# Design review: an antibody Fv against the arginine repressor

The target was the arginine repressor of Enterobacterales: MSNKKDLNTVFRKILDEKNFGSQNEIVEYLKSQGFEHINQSKISRMLANFGAVRSRNAKMEMAYCLPTDSVVPNSSSTLKSSIVKISMNEHMVITHTIPGAAPLISRLLDSCGLADGILGTVAGDDTIFIAPVMGVTSQQVYERIKKILDTH

The starting Fv, numbered sequentially along each chain: VH: QVQLVQSGAEVKKPGASVKVSCKASGYTFTKYYMHWVRQAPGQGLEWIGYINPKKGKPYYNQKFKNRVTMTRDTSTSTAYMELSRLRSEDTAVYYCARNLGPIGGDHLVMGIWGQGTTLTVSS VL: DIQMTQSPSSLSASVGDRVTITCKASQSLDVAGLKLLNWYQQKPGKAPKLLIYAASKLQSGVPSRFSGSGSGTDFTLTISPVQAEDFATYYCQQSFLAPFTFGAGTKLELK

The two are predicted to dock like this:
Amino acid sequence: MSNKKDLNTVFRKILDEKNFGSQNEIVEYLKSQGFEHINQSKISRMLANFGAVRSRNAKMEMAYCLPTDSVVPNSSSTLKSSIVKISMNEHMVITHTIPGAAPLISRLLDSCGLADGILGTVAGDDTIFIAPVMGVTSQQVYERIKKILDTH
Amino acid sequence: QVQLVQSGAEVKKPGASVKVSCKASGYTFTKYYMHWVRQAPGQGLEWIGYINPKKGKPYYNQKFKNRVTMTRDTSTSTAYMELSRLRSEDTAVYYCARNLGPIGGDHLVMGIWGQGTTLTVSS
Amino acid sequence: DIQMTQSPSSLSASVGDRVTITCKASQSLDVAGLKLLNWYQQKPGKAPKLLIYAASKLQSGVPSRFSGSGSGTDFTLTISPVQAEDFATYYCQQSFLAPFTFGAGTKLELK
Repeated sequence: MSNKKDLNTVFRKILDEKNFGSQNEIVEYLKSQGFEHINQSKISRMLANFGAVRSRNAKMEMAYCLPTDSVVPNSSSTLKSSIVKISMNEHMVITHTIPGAAPLISRLLDSCGLADGILGTVAGDDTIFIAPVMGVTSQQVYERIKKILDTH
Repeated sequence: QVQLVQSGAEVKKPGASVKVSCKASGYTFTKYYMHWVRQAPGQGLEWIGYINPKKGKPYYNQKFKNRVTMTRDTSTSTAYMELSRLRSEDTAVYYCARNLGPIGGDHLVMGIWGQGTTLTVSS
Repeated sequence: DIQMTQSPSSLSASVGDRVTITCKASQSLDVAGLKLLNWYQQKPGKAPKLLIYAASKLQSGVPSRFSGSGSGTDFTLTISPVQAEDFATYYCQQSFLAPFTFGAGTKLELK
């Protein structure tokens, strides 16, 4: 009769709930949870098998996590209340937001990505710079951004 | 180590104003948004707004927009919230709270809280 | 504004129990791979304390008996096993669109 926690269950919970930035931190935590024979080679293979990546958390620290599907749902249409102004020049589109809103909107636009002609974005506190892909004009991106953010 | 210390309790009459202070220590004051939240007696939490302390630029819950002013003094690492034209309904505990992560992140979450400042508004 | 509905408004539990508190948002909080829902604990006469952010991430120093889950509009906070120090009021809060609204709270009481 087994009374031990399943390693895969605990490991998935770690990726979901914790903010470990190194594999050694994961090893030491799992040892503290009763998995005495765990080592970094095992953890490295498990991270690969789960498809885990390192990304920035809410504290801007690098941590292991599971990636999520990036396609943005209908919530993009509700962001227009955070938009102050959308402008462009010949090279890029500039979006001004209320304070603090630019990073989230920038993340949204990056997830809409190359399919929508956006090469990438850079966000500050209240400003987003948006670069078109090669062969796409800033005017085309401007019209696309207005549709994505539901601004007219 | 990180600490937010708020000014003491206030008693005000209707129509007056109050200015609550929140002194930060243990971190770089200008790198994190400062939120303000209130809680009426026996009630839940209500978000009032926040300020970017580097720029001094606030954003307010529209419910309070005409009556609230958020400022800061970077030389003393102190945030301020002023509420004007007070009513009895403004009786509450007022909290400052530092954002969890620095400015430029995509999470606006109240990570560290002050001890609260009690405001009583009565005739 | 995004409305946040918590249930139950109160519940009683014994030390050692498993407790689940639910939070429902008036619109999805799933944005670009983020789940913009947070949980706070508040004891009488004290400031709130952040427990969980991004639906499931534990704040530093929060015991692993606390866990958060959910997506879209439906989120849960689970405490298992409940300890004596966990009797408090719990608030969910959305951090997607200002004003960043809170649920009305759930009071967890000793049975």

All structures and changes in binding described here were computed, and none was measured.

## 1. VL V31L and L34V

In CDR-L1, VL V31 rested on target L104 and VL L34 on target R107. Mutating both was predicted to impair binding severely. The design had no reliable pose, so contacts could not explain the loss, though such conservative changes suggest sensitivity to side-chain shape.

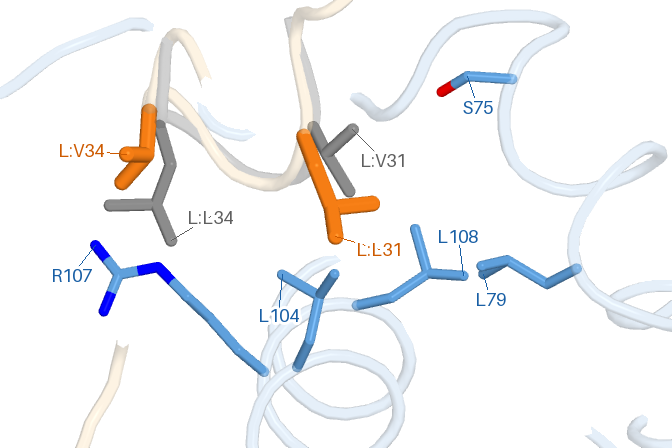
VL V31L and L34V overlaid on the earlier pose (old side chains gray, new orange), with target L104, R107 and L108 in blue. Here and below, any dashes link polar atoms that lie close in one sampled model; a bond that most other predictions lack is treated as absent in the text.

## 2. VH D106Q and VL L34R

VH D106 in CDR-H3 touched target P103 and L104 and formed a salt bridge with target R107, which VL L34 also contacted. The design came out behind in the prediction. Its placement was uncertain, but removing an acid and adding a positive charge near an arginine may have caused repulsion.

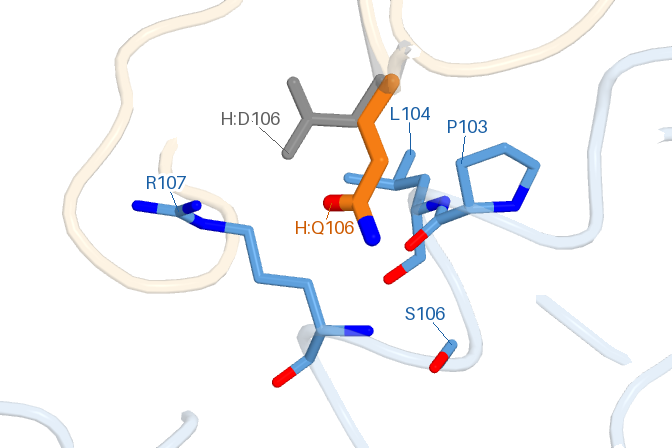
VH D106Q overlaid on the earlier pose, with target P103, L104 and R107.

## 3. VH P58T and VL F96L

VH P58 in CDR-H2 grazed target P99, while VL F96 in CDR-L3 lay against target L79 and L104. The pair was predicted to improve binding, and this design replaced the start as the reference.

VL L96 settled on target T78 and L79, and VL V31 gained target L79 and L108. VH T58 stayed marginal, and VH K55 lost its salt bridges to target D125 and D126. The smaller leucine may have let VL fit the hydrophobic patch better, although neither mutation was tested alone.

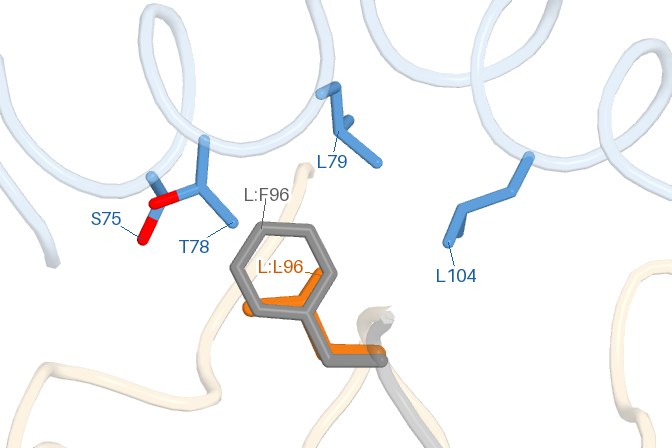
VL F96L with target T78, L79 and L104.

## 4. VH I103H and VL L34D

VH I103 in CDR-H3 leaned on target D125, and VL L34 on target R107. With both replaced, the design fell far behind in the prediction and yielded no dependable pose. An aspartate near arginine looks complementary, but the lost nonpolar packing at either site may have mattered more.

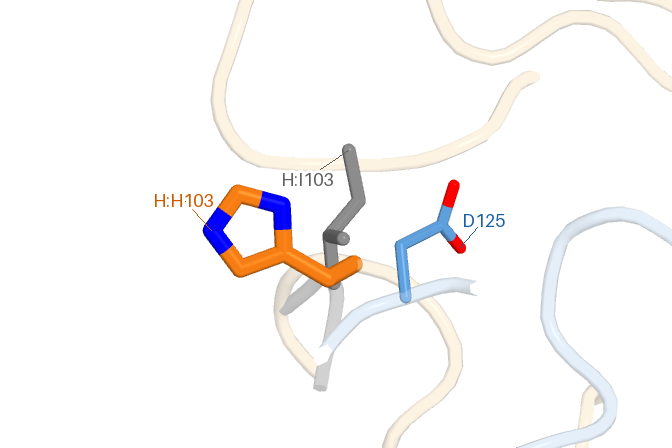
VH I103H overlaid on the earlier pose, with target D125.

## 5. VH N52H and K57T

In CDR-H2, VH N52 hydrogen-bonded to target D125, while VH K57 touched target P99 and paired with target D126. Predicted binding was essentially unchanged, and the reference stood. VH H52 packed against target D125, and VH T57 only brushed target P99. VH K55 took over the salt bridge to target D126, perhaps compensating.

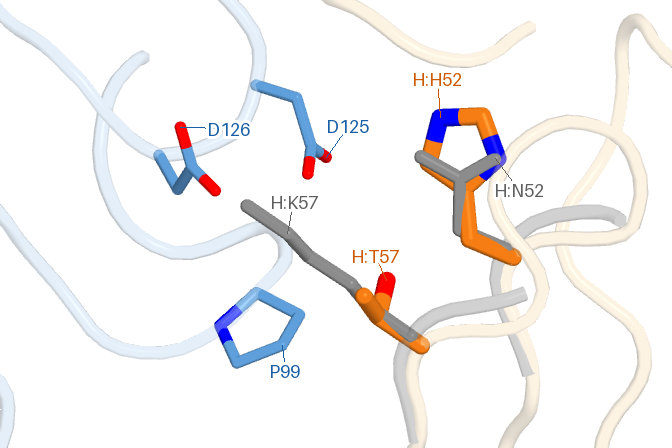
VH N52H and K57T with target P99, D125 and D126.

## 6. VH D106V and VL A98P

VH D106 contacted target P103 and held its salt bridge to target R107; VL A98 in CDR-L3 had no consistent partner. This design came out ahead in the prediction and became the reference.

In a shifted pose, VH V106 covered target P103 and L104, and VL P98 reached target I98. Added nonpolar contact plausibly outweighed the lost salt bridge, but the two contributions could not be separated.

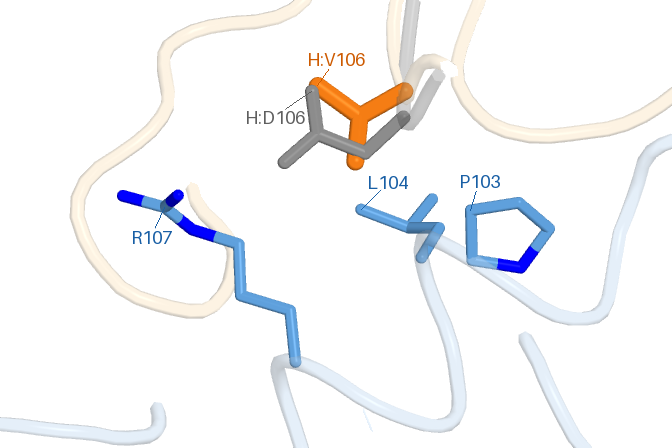
VH D106V with target P103, L104 and R107.

## 7. VL L29D and D30S

In CDR-L1, VL L29 skimmed target S75, and the VL D30 backbone hydrogen-bonded to it. The mutations were predicted to impair binding greatly. VL D29 found no stable contact, VL S30 grazed target S70, and VL A32 lost its backbone hydrogen bond to target R107. Replacing leucine with a charged residue may have disturbed the loop.

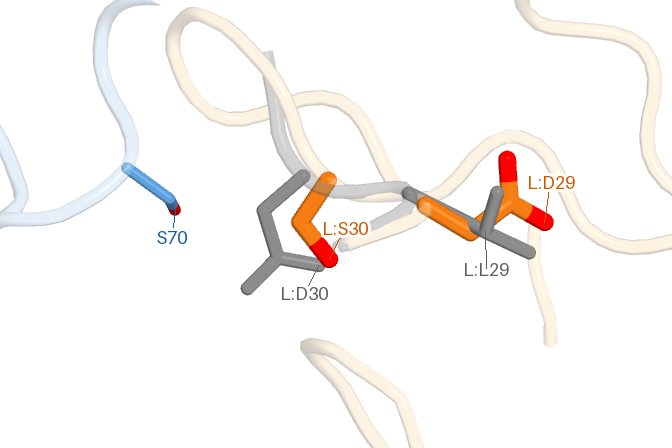
VL L29D and D30S with target S70, the earlier binder overlaid on the new pose.

## 8. VH N52Y and VL V31W

VH N52 supplied a hydrogen bond to target D125, and VL V31 sat against target S75 and L104. The prediction put the doubly aromatic design far behind the reference. No trustworthy pose emerged, leaving crowding by either ring as only a possible cause.

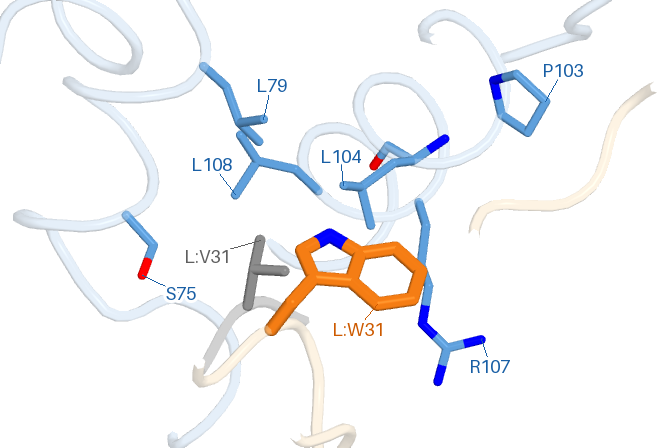
VL V31W overlaid on the earlier pose, with target S75, L79, L104 and L108.

## 9. VH V106I and L108I

Within CDR-H3, VH V106 met target P103 and L104, and VH L108 met target G100. The design came out about level in the prediction and was not carried forward. VH I106 extended to target R107, VH I108 loosened from target G100, and VH Y33 gained a hydrogen bond to that glycine's backbone. These changes may have cancelled out.

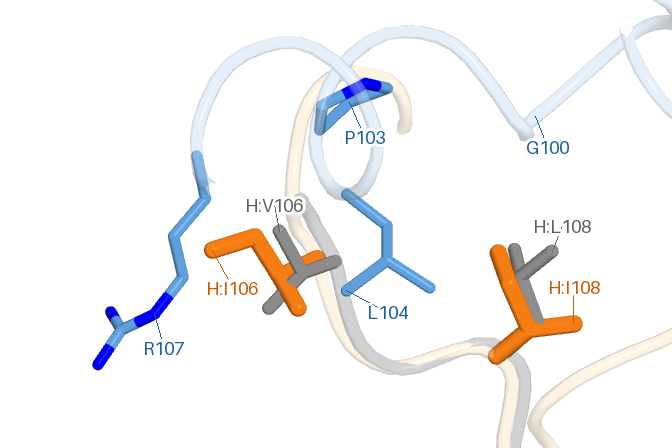
VH V106I and L108I with target G100, P103, L104 and R107, the earlier binder overlaid on the new pose.

## 10. VH K55D and VL D30S

VH K55 in CDR-H2 had no lasting contact in the reference, and VL D30 bonded through its backbone to target S75. Together the mutations were predicted to improve binding, giving a new reference.

VL S30 made no consistent contact, and VH D55 sat near the like-charged target D125, so neither explained the gain directly. A shift in pose may have helped: VH Y33 gained packing on target P99 and a hydrogen bond to the target G100 backbone, while VL Q27 traded its bond to target T78 for one to the target S77 backbone. Since VL D30S also appeared in design 7, VL L29D seemed the likelier cause of that loss.

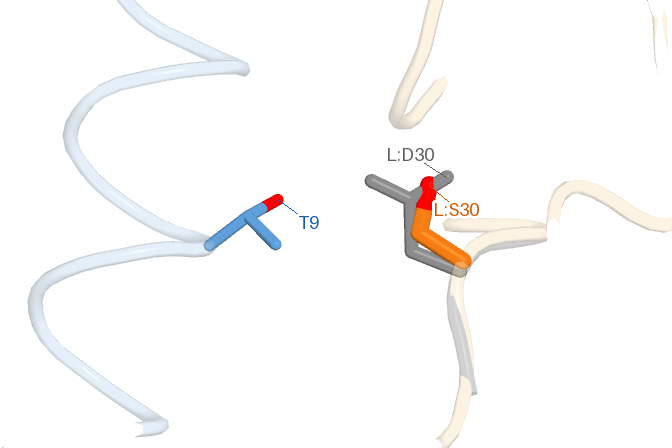
VL D30S with target T9, the earlier binder overlaid on the new pose.

## 11. VH Y59A and G105Q

VH Y59 in CDR-H2 lay on target I98, and VH G105 in CDR-H3 lightly touched target P103. This pair was predicted to impair binding. VH A59 merely brushed target P99, and VH Q105 added no firm contact. Losing the ring's cover of target I98 was the simplest explanation, though it was not isolated.

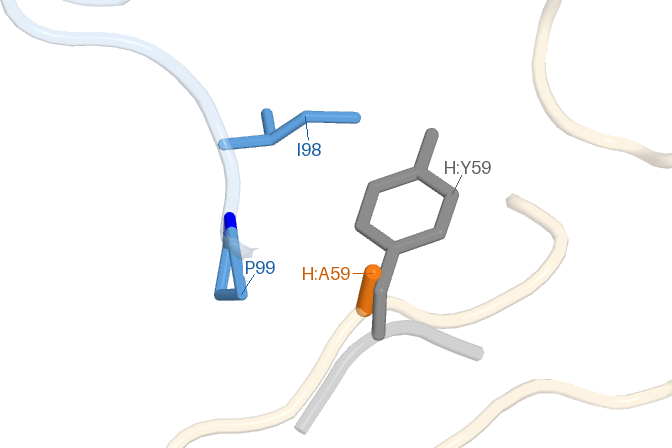
VH Y59A with target I98 and P99.

## 12. VH V106G and V109T

In CDR-H3, VH V106 rested on target P103, whereas VH V109 had no regular contact. The design trailed by a wide margin in the prediction. VH G106 scarcely reached target P103, VH T109 remained unengaged, and the pose moved, taking VL A32 off target L108. Glycine probably cost packing and loop rigidity, although the threonine may have contributed.

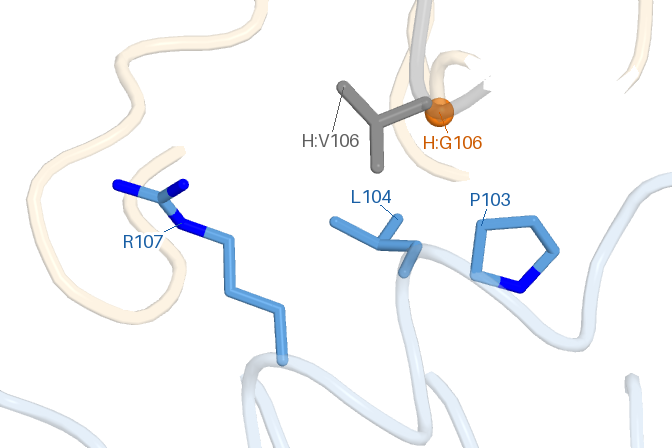
VH V106G with target P103, L104 and R107.

## 13. VH T58W and VL P98V

VH T58 bordered target P99, and VL P98 packed against target I98. Their replacements came out behind in the prediction. Both kept those contacts, but VH Y50 lost packing on target P99 and VL Q27 lost contacts with target S77. The cost may have been indirect, from tryptophan's bulk or the loss of proline's constraint.

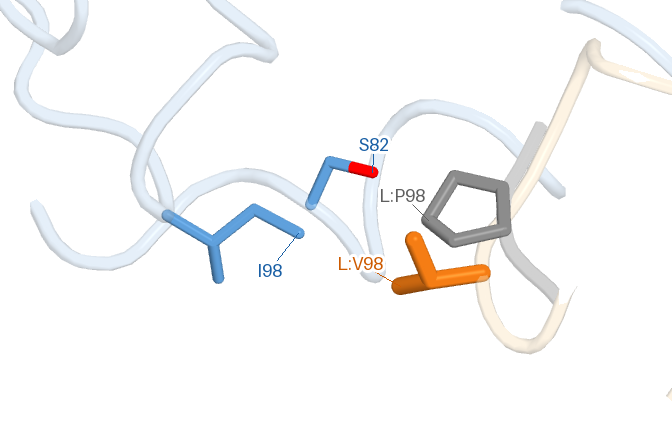
VL P98V with target S82 and I98.

## 14. VH G104F and VL L96I

VH G104 in CDR-H3 grazed target P103, and VL L96 by now only skimmed target L79 and L104. The mutations were predicted to impair binding. VH F104 reached target G124 and D125, and VL I96 met target T78. However, the pose shifted, separating VH I103 from target D125 and VH Y33 from target P99, so the new contacts apparently displaced more useful ones.

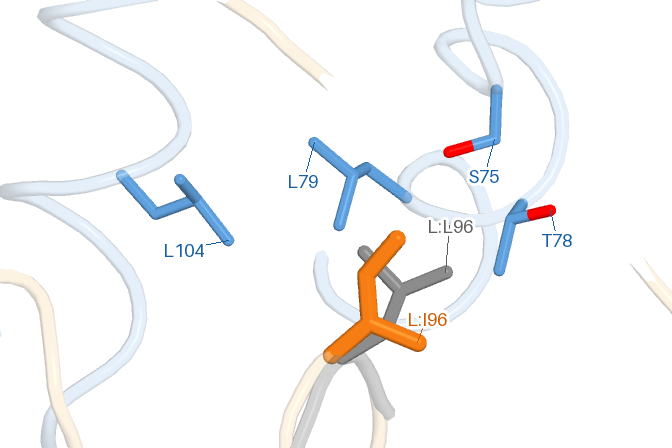
VL L96I with target T78, L79 and L104, the earlier binder overlaid on the new pose.

## The resulting design and what the target favors

Design 10 was the best overall, far ahead of the start in the prediction and with a confidently modelled interface. It carried VH K55D, P58T and D106V, and VL D30S, F96L and A98P.

Its sequence: VH: QVQLVQSGAEVKKPGASVKVSCKASGYTFTKYYMHWVRQAPGQGLEWIGYINPKDGKTYYNQKFKNRVTMTRDTSTSTAYMELSRLRSEDTAVYYCARNLGPIGGVHLVMGIWGQGTTLTVSS VL: DIQMTQSPSSLSASVGDRVTITCKASQSLSVAGLKLLNWYQQKPGKAPKLLIYAASKLQSGVPSRFSGSGSGTDFTLTISPVQAEDFATYYCQQSLLPPFTFGAGTKLELK

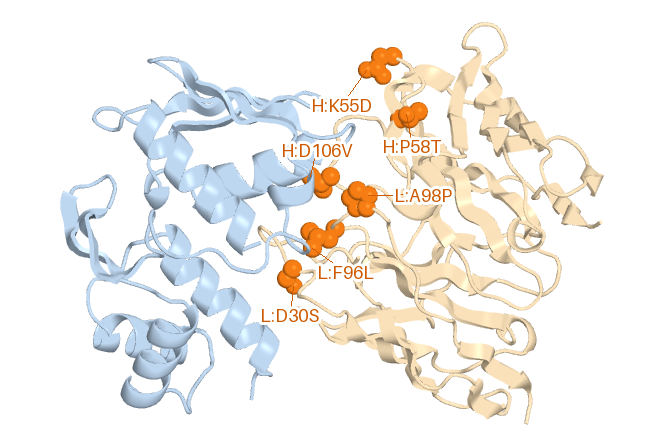
The final complex, with the target pale blue, the binder pale orange and the side chains changed from the start as orange spheres.

Because mutations came in pairs, preferences at single positions remain inferences. In VH, the predictions favored aromatic cover of target I98, P99 and G100 by Y33, Y50 and Y59. VH Y33 and N52 hydrogen-bonded to target D125, and VH K57 gave target D126 a lysine partner. At VH 106, valine or isoleucine suited target P103.

In VL, the predictions favored compact nonpolar side chains: V31, A32, L34 and L36 against the target helix bearing L104, R107 and L108. VL Q27 and L97 held target residues 77 to 79, and VL P98 covered target I98, with leucine preferred at VL 96.

Designs fared worse in the predictions when they enlarged VL V31, replaced VL L34, put a charge at VL 29, or stripped the side chain at VH 59 or 106. Around target R107, the models favored nonpolar packing and a backbone hydrogen bond, with no salt bridge required.